# Mutations in a nanobody against a bacterial SCP orthologue domain-containing protein

Target sequence: MTDPLDAWLDGGAAPPRSVIKEAVKESLAALAETAPGHSVEVRVVPYAAIQCIEGPRHTRGTPPNTVECDARTWLGLATGRLNWTDAVRSGTVSASGSRAAEVADHLPLR

Starting nanobody (VHH) sequence: QVQLQESGGGLVQPGGSLRLSCAASGFTFSDNNMYWVRQAPEKGLEWVSTIKDGNGSPYYADSVKGRFTVSRDNAKNTLYLQMNSLKPEDAAQYYCAKFRRDFDSDFTFYRGQGTQVTVSS

Predicted structure:
């Protein structure tokens, strides 16, 4: 039995939106659990976002470090199908701020 | 209070061009990343483009890269999407969007009512 999410990430047809949303939420939660903190915000448009990555305690406000991408790109990174450096270079990941690239230290999530 | 109003959609032939606009109010426009997303019938919501806050670096989905150009006019609180070389697969309802800033595990976009883009076959 072929997992519809895996088939999509390997170049096939997209699964139902609910399958994509759940996978995004589960993988972002895994990142936040592995690398807890508030230093970097990862946004997976249009489904979800979390904050992650340890650091000195900051005052609350807009995070200076963000990572942003679509669901296919995020899940490709989370599963090891995409390389972080390639994704940033190609513009499919938007990494802002000096600490955003630290997200790559925790990928893939498997 | 957040309001986003898209305009500029219409019917074009393959290879044609359209320019979408989004009028924004109820928040500090220049402090926010802005997004274009689209939804075709029987398909999920798809990210199209992001433009960063401030002077704004643009980012694009692979499916539109090289054909679409996002821009912003912070003085007019307006987001734009220039769409060139339109294809039948670009036909969709297009939405201007922003993230809700105060998150828990349930994020939402604020988005407008959308504007329809139709590409004749």
């Amino acid at each position: 039995m072929t997992d519809p999410l895996d088939a999509w990430l390997d170049g096939g047809a997209a699964p139902p939106r609910s399958v994509i949303k759940e996978a995004v939420k589960e993988s972002l939660a895994a990142l936040a659990e592995t690398a807890p903190g508030h230093s970097v915000e990862v946004r997976v448009v249009p489904y979800a976002a979390i904050q992650c990555i340890e650091g000195p305690r900051h005052t609350r406000g807009t995070p200076p470090n963000t990572v942003e991408c679509d669901a296919r790109t995020w899940l490709g990174l989370a599963t090891g199908r995409l390389n972080w450096t390639d994704a940033v270079r190609s513009g499919t990941v938007s990494a802002s701020g000096s600490r955003a690239a630290e997200v790559a230290d925790h990928l893939p999530l498997r | 209070q957040v309001q986003l109003q898209e305009s500029g959609g219409g019917l074009v032939q393959p290879g044609g061009s359209l320019r979408l606009s989004c009028a924004a109010s109820g928040f500090t426009f220049s402090d926010n990343n802005m997004y274009w997303v689209r939804q075709a019938p029987e398909k999920g919501l798809e990210w199209v483009s992001t433009i960063k806050d401030g002077n704004g670096s643009p980012y694009y989905a692979d499916s539109v890269k090289g054909r679409f150009t996002v821009s912003r006019d912070n003085a007019k609180n307006t987001l734009y999407l220039q769409m060139n070389s339109l294809k039948p697969e670009d036909a969709a309802q297009y939405y201007c969007a922003k993230f809700r800033r105060d998150f828990d595990s349930d994020f939402t976009f604020y988005r407008g009512q959308g504007t329809q883009v139709t590409v004749s076959s």

The site lay mostly on the target's strands. It had a charged patch (Glu41, Arg43, Glu68), a largely nonpolar stretch from Val45 to Ile50, and a loop carrying Gly61, Thr62 and Pro63. Numbering is sequential along each chain and follows no antibody scheme.

All structures and outcomes here were computed, and no binding was measured. Each candidate was made from the running best, initially the starting nanobody, and compared with it.

## Tyr35Val

Tyr35, in the binder's CDR1, hydrogen-bonded to target Arg43 and Glu68 and lay against Val45 and Glu68. The Tyr35Val variant was predicted to bind less tightly than the running best and was dropped. It could not be placed reliably on the target, so its contacts were unknown. Valine probably lacked the reach and hydrogen bonding that this position needed.

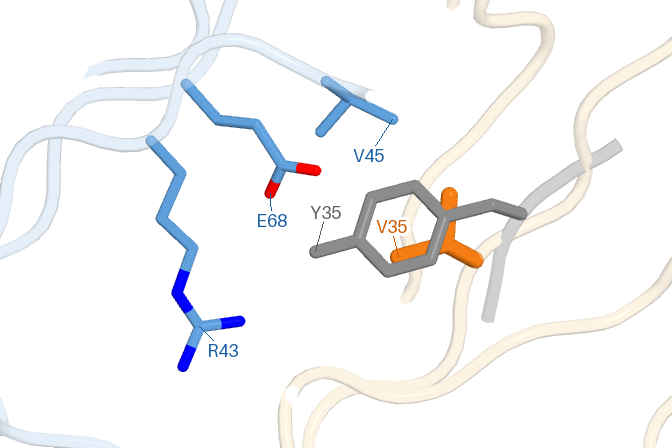
Tyr35Val beside target Arg43, Val45 and Glu68, with the old side chain gray, the new one orange and target residues blue. Only one of the repeated predictions is pictured each time, with dashes for its possible hydrogen bonds; a bond that most other predictions lack is treated as absent in the text.

## Asn33Asp

Asn33, also in CDR1, only grazed target Arg43 and Glu68. The predictions made Asn33Asp a winner for binding by a wide margin, and it became the running best. Asp33 formed a salt bridge with target Arg43, rested on Thr62 and hydrogen-bonded to it through its backbone. Since aspartate has nearly the shape of asparagine, the charge pairing was the likely cause, outweighing any repulsion from target Glu68.

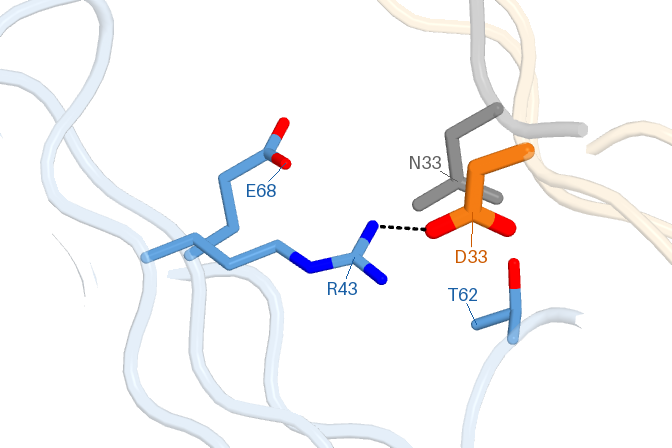
Asn33Asp with target Arg43, Thr62 and Glu68.

## Ser105Gly

In CDR3, Ser105 shared a backbone hydrogen bond with target Ala49. The computed outcome of Ser105Gly for target engagement was a loss, so serine stayed. Glycine kept the same bond, leaving the result unexplained by contacts. Its greater flexibility may have made the loop costlier to hold in place.

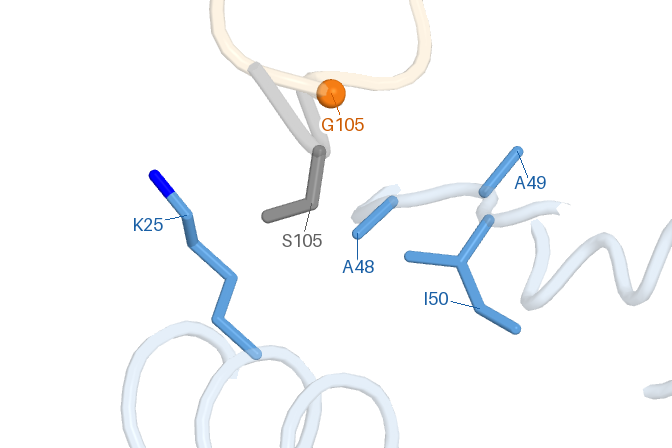
Ser105Gly with target Lys25, Ala48, Ala49 and Ile50.

## Phe107Leu

The CDR3 residue Phe107 lay across target Arg43 and Val45 through Ala48, with a backbone hydrogen bond to Tyr47. Checked in silico, Phe107Leu looked like a downgrade and was set aside. Leucine retained the backbone bond and the nonpolar contacts but no longer reached target Arg43. The broader ring may have covered this surface better.

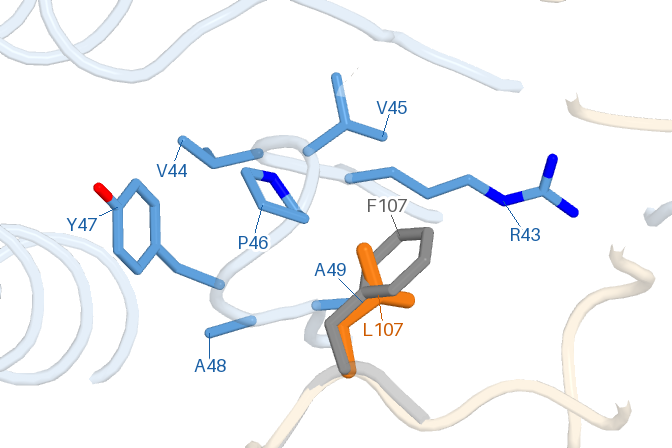
Phe107Leu with target residues Arg43 through Ala49.

## Phe99Thr

Phe99, early in CDR3, rested against target Arg43 and Ala49. Introduced into the binder, Phe99Thr severely compromised the predicted affinity and was not kept. Threonine hardly reached target Arg43 and had no contact with Ala49. A small polar side chain probably left this space underfilled.

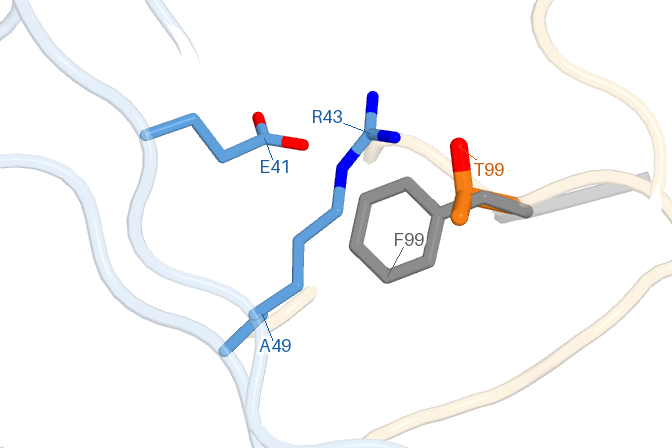
Phe99Thr with target Glu41, Arg43 and Ala49.

## Thr108Leu

Thr108 in CDR3 had no lasting contact with the target. Thr108Leu seemed to help predicted binding and joined Asn33Asp in the running best. Leucine settled on target Pro46, Tyr47 and Ala48, a surface suited to a nonpolar side chain. Binder Phe103 gained contacts with target Glu41, Ala49 and Ile50, while binder Ser105 lost its backbone bond and Asp106 its salt bridge to target Lys21. The benefit may have come from removing the β-branched threonine as much as from any new packing.

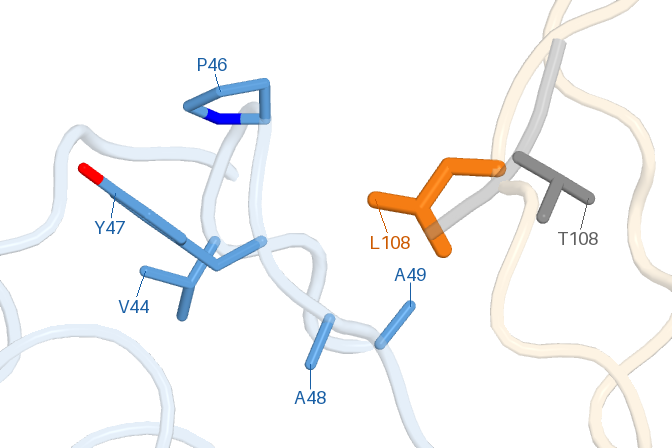
Thr108Leu with target Pro46, Tyr47 and Ala48.

## Tyr59Arg

Tyr59 in CDR2 leaned on target Gly91 and Ser94. The Tyr59Arg variant was expected to bind about as well as the running best, which stayed unchanged. Arginine still touched target Ser94 and added a salt bridge to Glu68, while binder Trp47 lost contact with target Asp70. The new ion pair may only have repaid that loss and the cost of shedding water.

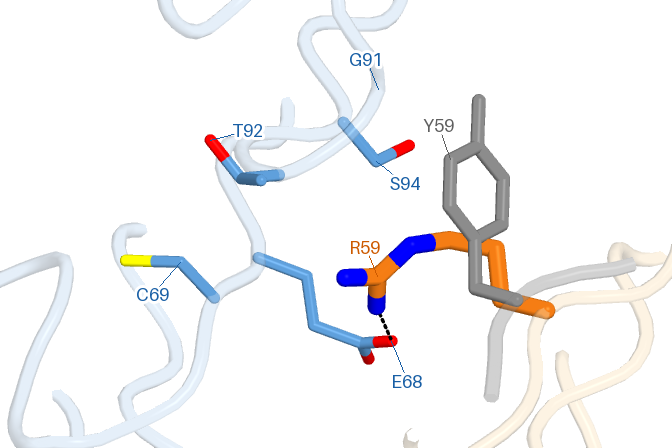
Tyr59Arg with target Glu68, Gly91 and Ser94.

## Tyr35Trp

In the running best, Tyr35 hydrogen-bonded to target Arg43 and Glu68 and pressed against the latter. Tyr35Trp came out a loser for predicted binding and was discarded. Tryptophan touched both target residues but hydrogen-bonded only to Glu68. A tyrosine hydroxyl can both donate and accept hydrogen bonds, whereas the indole NH only donates, which probably made it a poorer link between opposite charges.

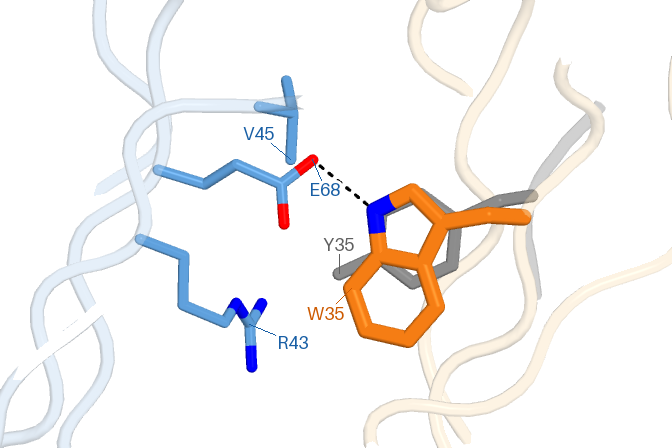
Tyr35Trp with target Arg43, Val45 and Glu68.

## Tyr35Arg

This candidate put arginine in place of the same CDR1 tyrosine linking target Arg43 and Glu68. The modelled outcome for engagement was a large loss, and tyrosine remained. Arg35 made a salt bridge with target Glu68 but brought its positive charge close to Arg43. Satisfying one neighbor apparently meant repelling the other, where a neutral hydroxyl had served both.

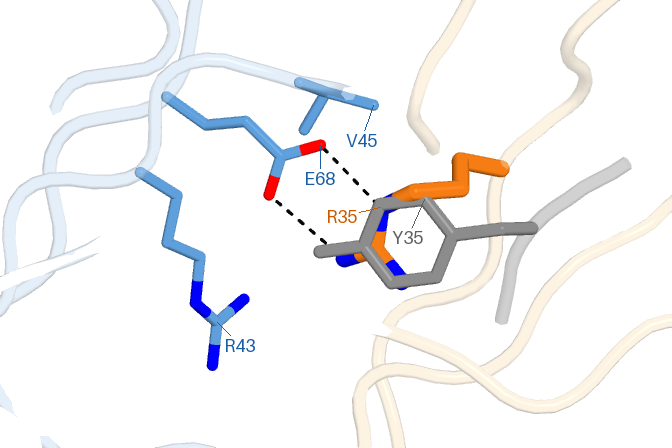
Tyr35Arg with target Arg43, Val45 and Glu68.

## Arg101Tyr

Arg101 in CDR3 formed a salt bridge with target Glu41 and touched Pro63, though it sat near the like charge of Arg43. In silico, Arg101Tyr looked like a major downgrade and was dropped. Tyrosine instead met target Thr59 and hydrogen-bonded to the backbone of His58. These contacts probably could not replace the ion pair, and binder Phe103 and Leu108 also lost some packing.

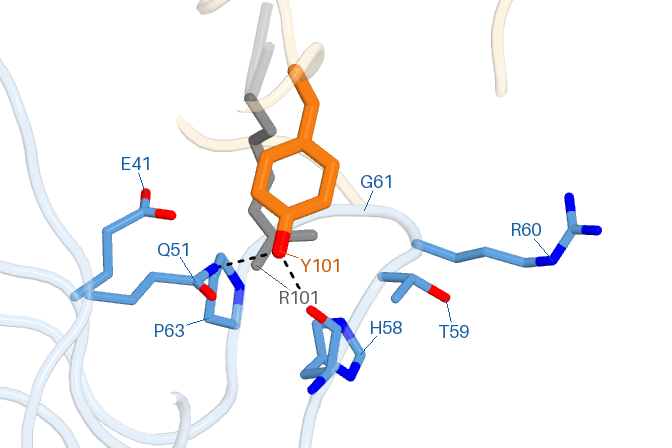
Arg101Tyr with target Glu41, His58, Thr59 and Pro63.

## Phe103Arg

The ring of CDR3 Phe103 sat on target Glu41, Ala49, Ile50 and Gln51. With Phe103Arg introduced, predicted affinity fell sharply, so phenylalanine was retained. Arginine found no stable partner, not even target Glu41, and binder Leu108 came away from target Pro46 and Tyr47. A flexible, charged chain seemed ill suited to this partly nonpolar patch.

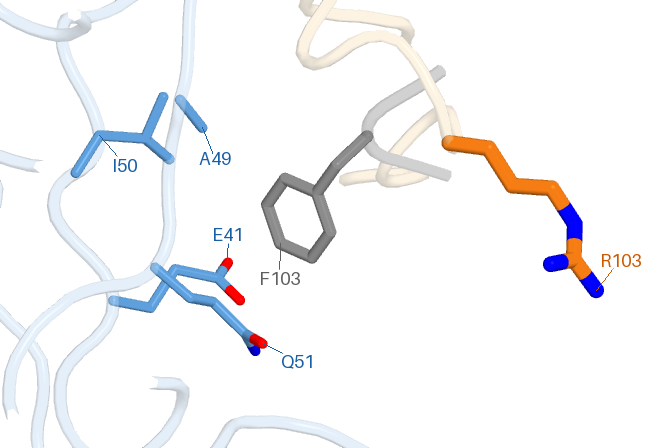
Phe103Arg with target Glu41, Ala49, Ile50 and Gln51.

## Leu108His

Binder Leu108 covered target Pro46, Tyr47 and Ala48. Leu108His seemed not to matter for predicted binding, and leucine stayed. Histidine made no persistent contact, but binder Ser105 regained its backbone bond to target Ala49, and binder Asp106 its salt bridge to target Lys21. CDR3 may have had alternative seatings of similar worth, which would make leucine's own packing dispensable.

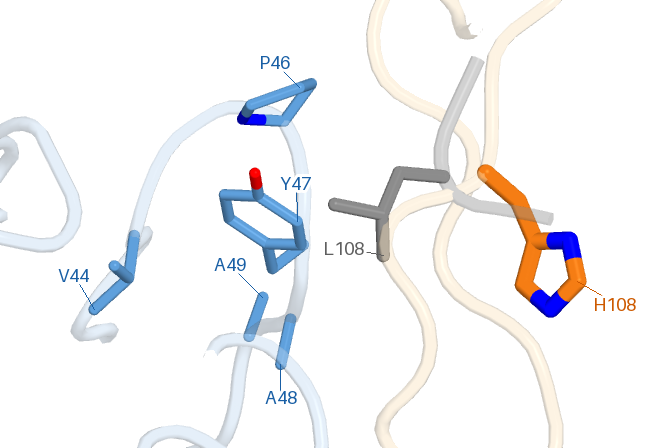
Leu108His with target Pro46, Tyr47 and Ala48.

## Phe99Asn

Binder Phe99 still lay against target Arg43 and Ala49. The Phe99Asn variant was predicted to bind far less tightly than the running best and was set aside. Asparagine merely brushed target Glu41 and Arg43, and binder Phe103 and Leu108 lost part of their packing. As with threonine, the likely problem was too little nonpolar bulk.

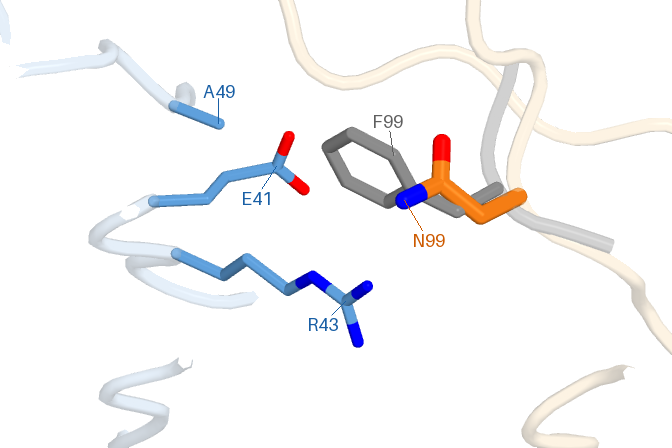
Phe99Asn with target Glu41, Arg43 and Ala49.

## Asn32Gly

Asn32 in CDR1 made only glancing contact with target Gly61 and Thr62. Asn32Gly was a heavy loser for computed binding and was not carried forward. Glycine still skimmed target Thr62, but binder Asp31 lost its backbone hydrogen bond to that residue. Direct contacts hardly explained so large an effect, and asparagine may instead have helped hold CDR1 in shape.

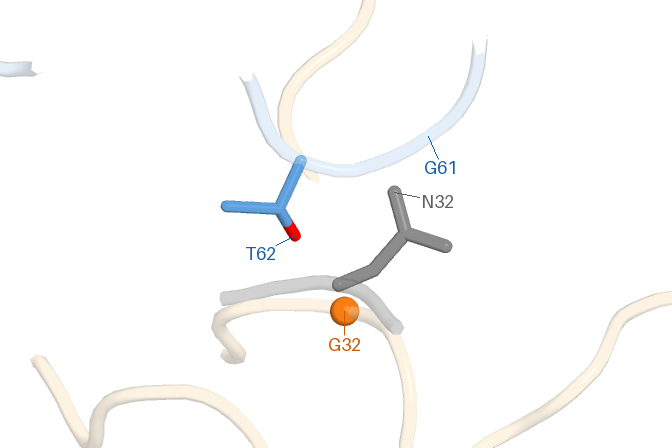
Asn32Gly with target Gly61 and Thr62.

## Asp31Tyr + Phe103Asn

Asp31 in CDR1 shared a backbone hydrogen bond with target Thr62, while Phe103 in CDR3 contacted target Glu41 and Ala49 through Gln51. The predicted outcome of Asp31Tyr + Phe103Asn was a large loss of engagement, and neither mutation was kept. Tyr31 preserved the backbone bond and reached target Arg60, but Asn103 held no steady contact and the binder shifted on the target. Losing the ring at 103 was a plausible cause, given Phe103Arg, though neither mutation was tested alone.

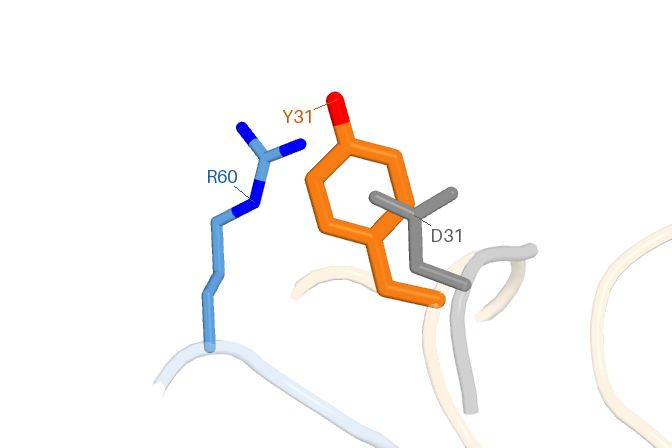
Asp31Tyr with target Arg60.

## Phe99Val + Phe103Trp

This candidate changed two CDR3 rings: Phe99, on target Arg43 and Ala49, and Phe103, on target Glu41 and Ala49 through Gln51. Checked computationally, the pair looked like a steep downgrade and was discarded. Val99 touched only target Arg43, while Trp103 lay on target Ala48, Ala49 and Ile50, away from Glu41 and Gln51. Valine may have been too small, tryptophan too large, or both.

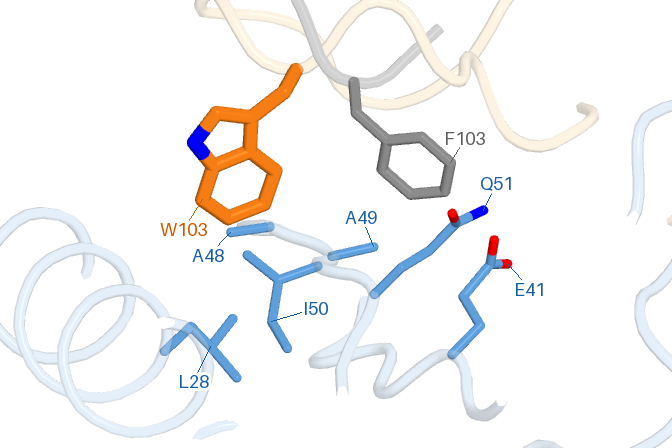
Phe103Trp with target Glu41 and Ala48 through Gln51.

## Tyr59Phe + Phe99Leu

Binder Tyr59 rested on target Gly91 and Ser94, and binder Phe99 on target Arg43 and Ala49. Introduced together, Tyr59Phe + Phe99Leu improved the predicted affinity, and both entered the running best. Phe59 spread over target Glu68, Cys69, Thr92, Val93 and Ser94, while Leu99 maintained contact with target Arg43. Without its hydroxyl, the CDR2 ring may have nestled closer, and leucine probably supplied enough nonpolar bulk at 99. The gain could not be assigned to either mutation alone.

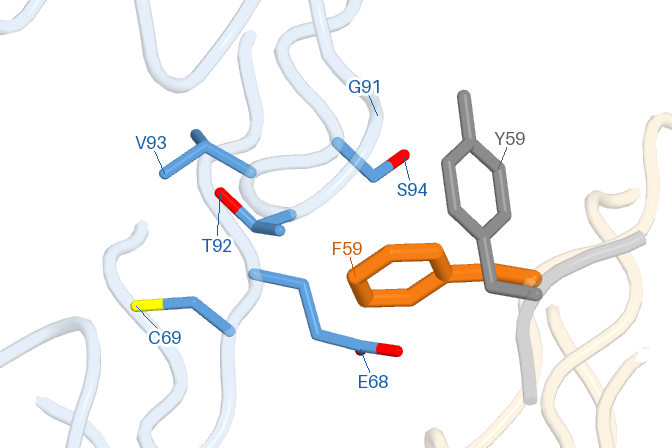
Tyr59Phe with target Glu68, Cys69 and Gly91 through Ser94.

## Asp53Ser + Leu108Gln

Asp53 in CDR2 scarcely met target Thr62, and Leu108 in CDR3 now lay on target Pro46 and Ala48. Asp53Ser + Leu108Gln seemed to hurt predicted binding badly, so the running best stood. Ser53 stayed at the edge of target Thr62, Gln108 had no stable contact, and binder Phe103 lost its hold on target Glu41, Ala49 and Ile50. A loosened CDR3 may have contributed, but histidine at 108 had been tolerated despite similar losses, so a role for Asp53 remained possible.

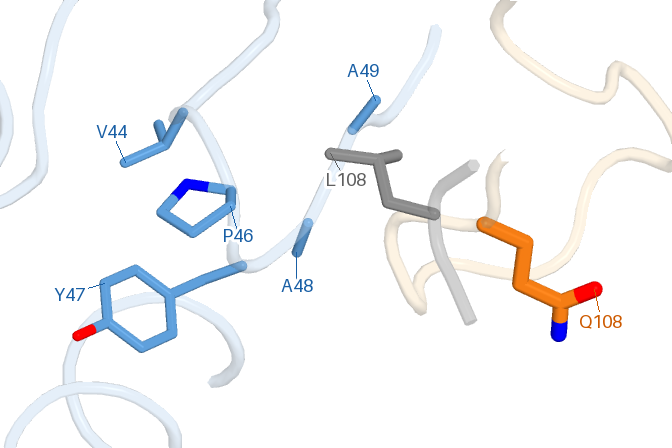
Leu108Gln with target Pro46, Tyr47 and Ala48.

## Phe59Asn + Leu99Gln

Binder Phe59 contacted target Glu68, Cys69 and Thr92 through Ser94, and binder Leu99 leaned on target Arg43. The Phe59Asn + Leu99Gln variant was expected to bind much less tightly than the running best and was dropped. Asn59 reached only target Ser94, while Gln99 hydrogen-bonded to target Glu41 and Arg43. The new bonds apparently did not make up for the lost nonpolar packing, although each mutation's share was unknown.

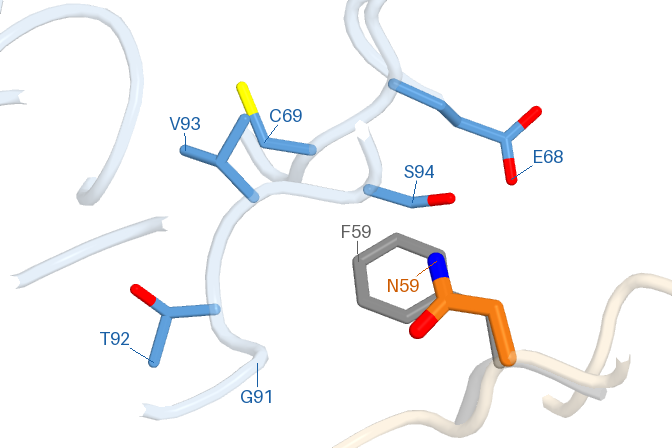
Phe59Asn with target Glu68, Cys69 and Gly91 through Ser94.

## Asn33Asp + Tyr59Phe + Phe99Leu + Thr108Leu

The best design overall carried these four mutations. It ranked far above the starting nanobody, and its interface was predicted with confidence.

Final sequence: QVQLQESGGGLVQPGGSLRLSCAASGFTFSDNDMYWVRQAPEKGLEWVSTIKDGNGSPFYADSVKGRFTVSRDNAKNTLYLQMNSLKPEDAAQYYCAKLRRDFDSDFLFYRGQGTQVTVSS

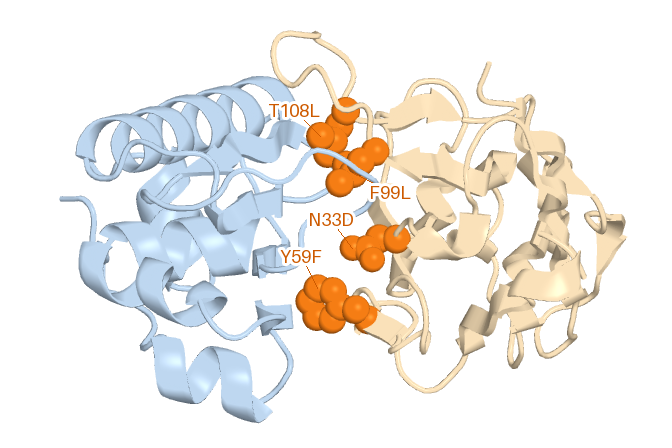
The whole final complex, with the target pale blue, the binder pale orange and side chains that differ from the start as orange spheres.

## What this target wanted from a binder

At the charged patch, the predictions favored closely matched polar groups. These were binder Asp33 against target Arg43, binder Arg101 against target Glu41, and the neutral hydroxyl of binder Tyr35 between target Arg43 and Glu68. Smaller, larger and positively charged replacements for that tyrosine all fared worse.

Around those residues, the predictions favored sizeable nonpolar side chains. Binder Phe103 covered target Ala49 through Gln51, and Phe59, selected together with Leu99, covered target Thr92 through Ser94. Binder position 99 did well with leucine or phenylalanine against target Arg43, and 107 preferred phenylalanine to leucine. At 108, leucine beat threonine, though histidine did about as well as leucine.

The predictions argued against glycine at binder positions 32 and 105, small polar residues at 99, and replacing the ring at 103. They also gave no automatic reward for an added salt bridge or hydrogen bond, particularly when it came with the loss of an existing bond or of nonpolar packing.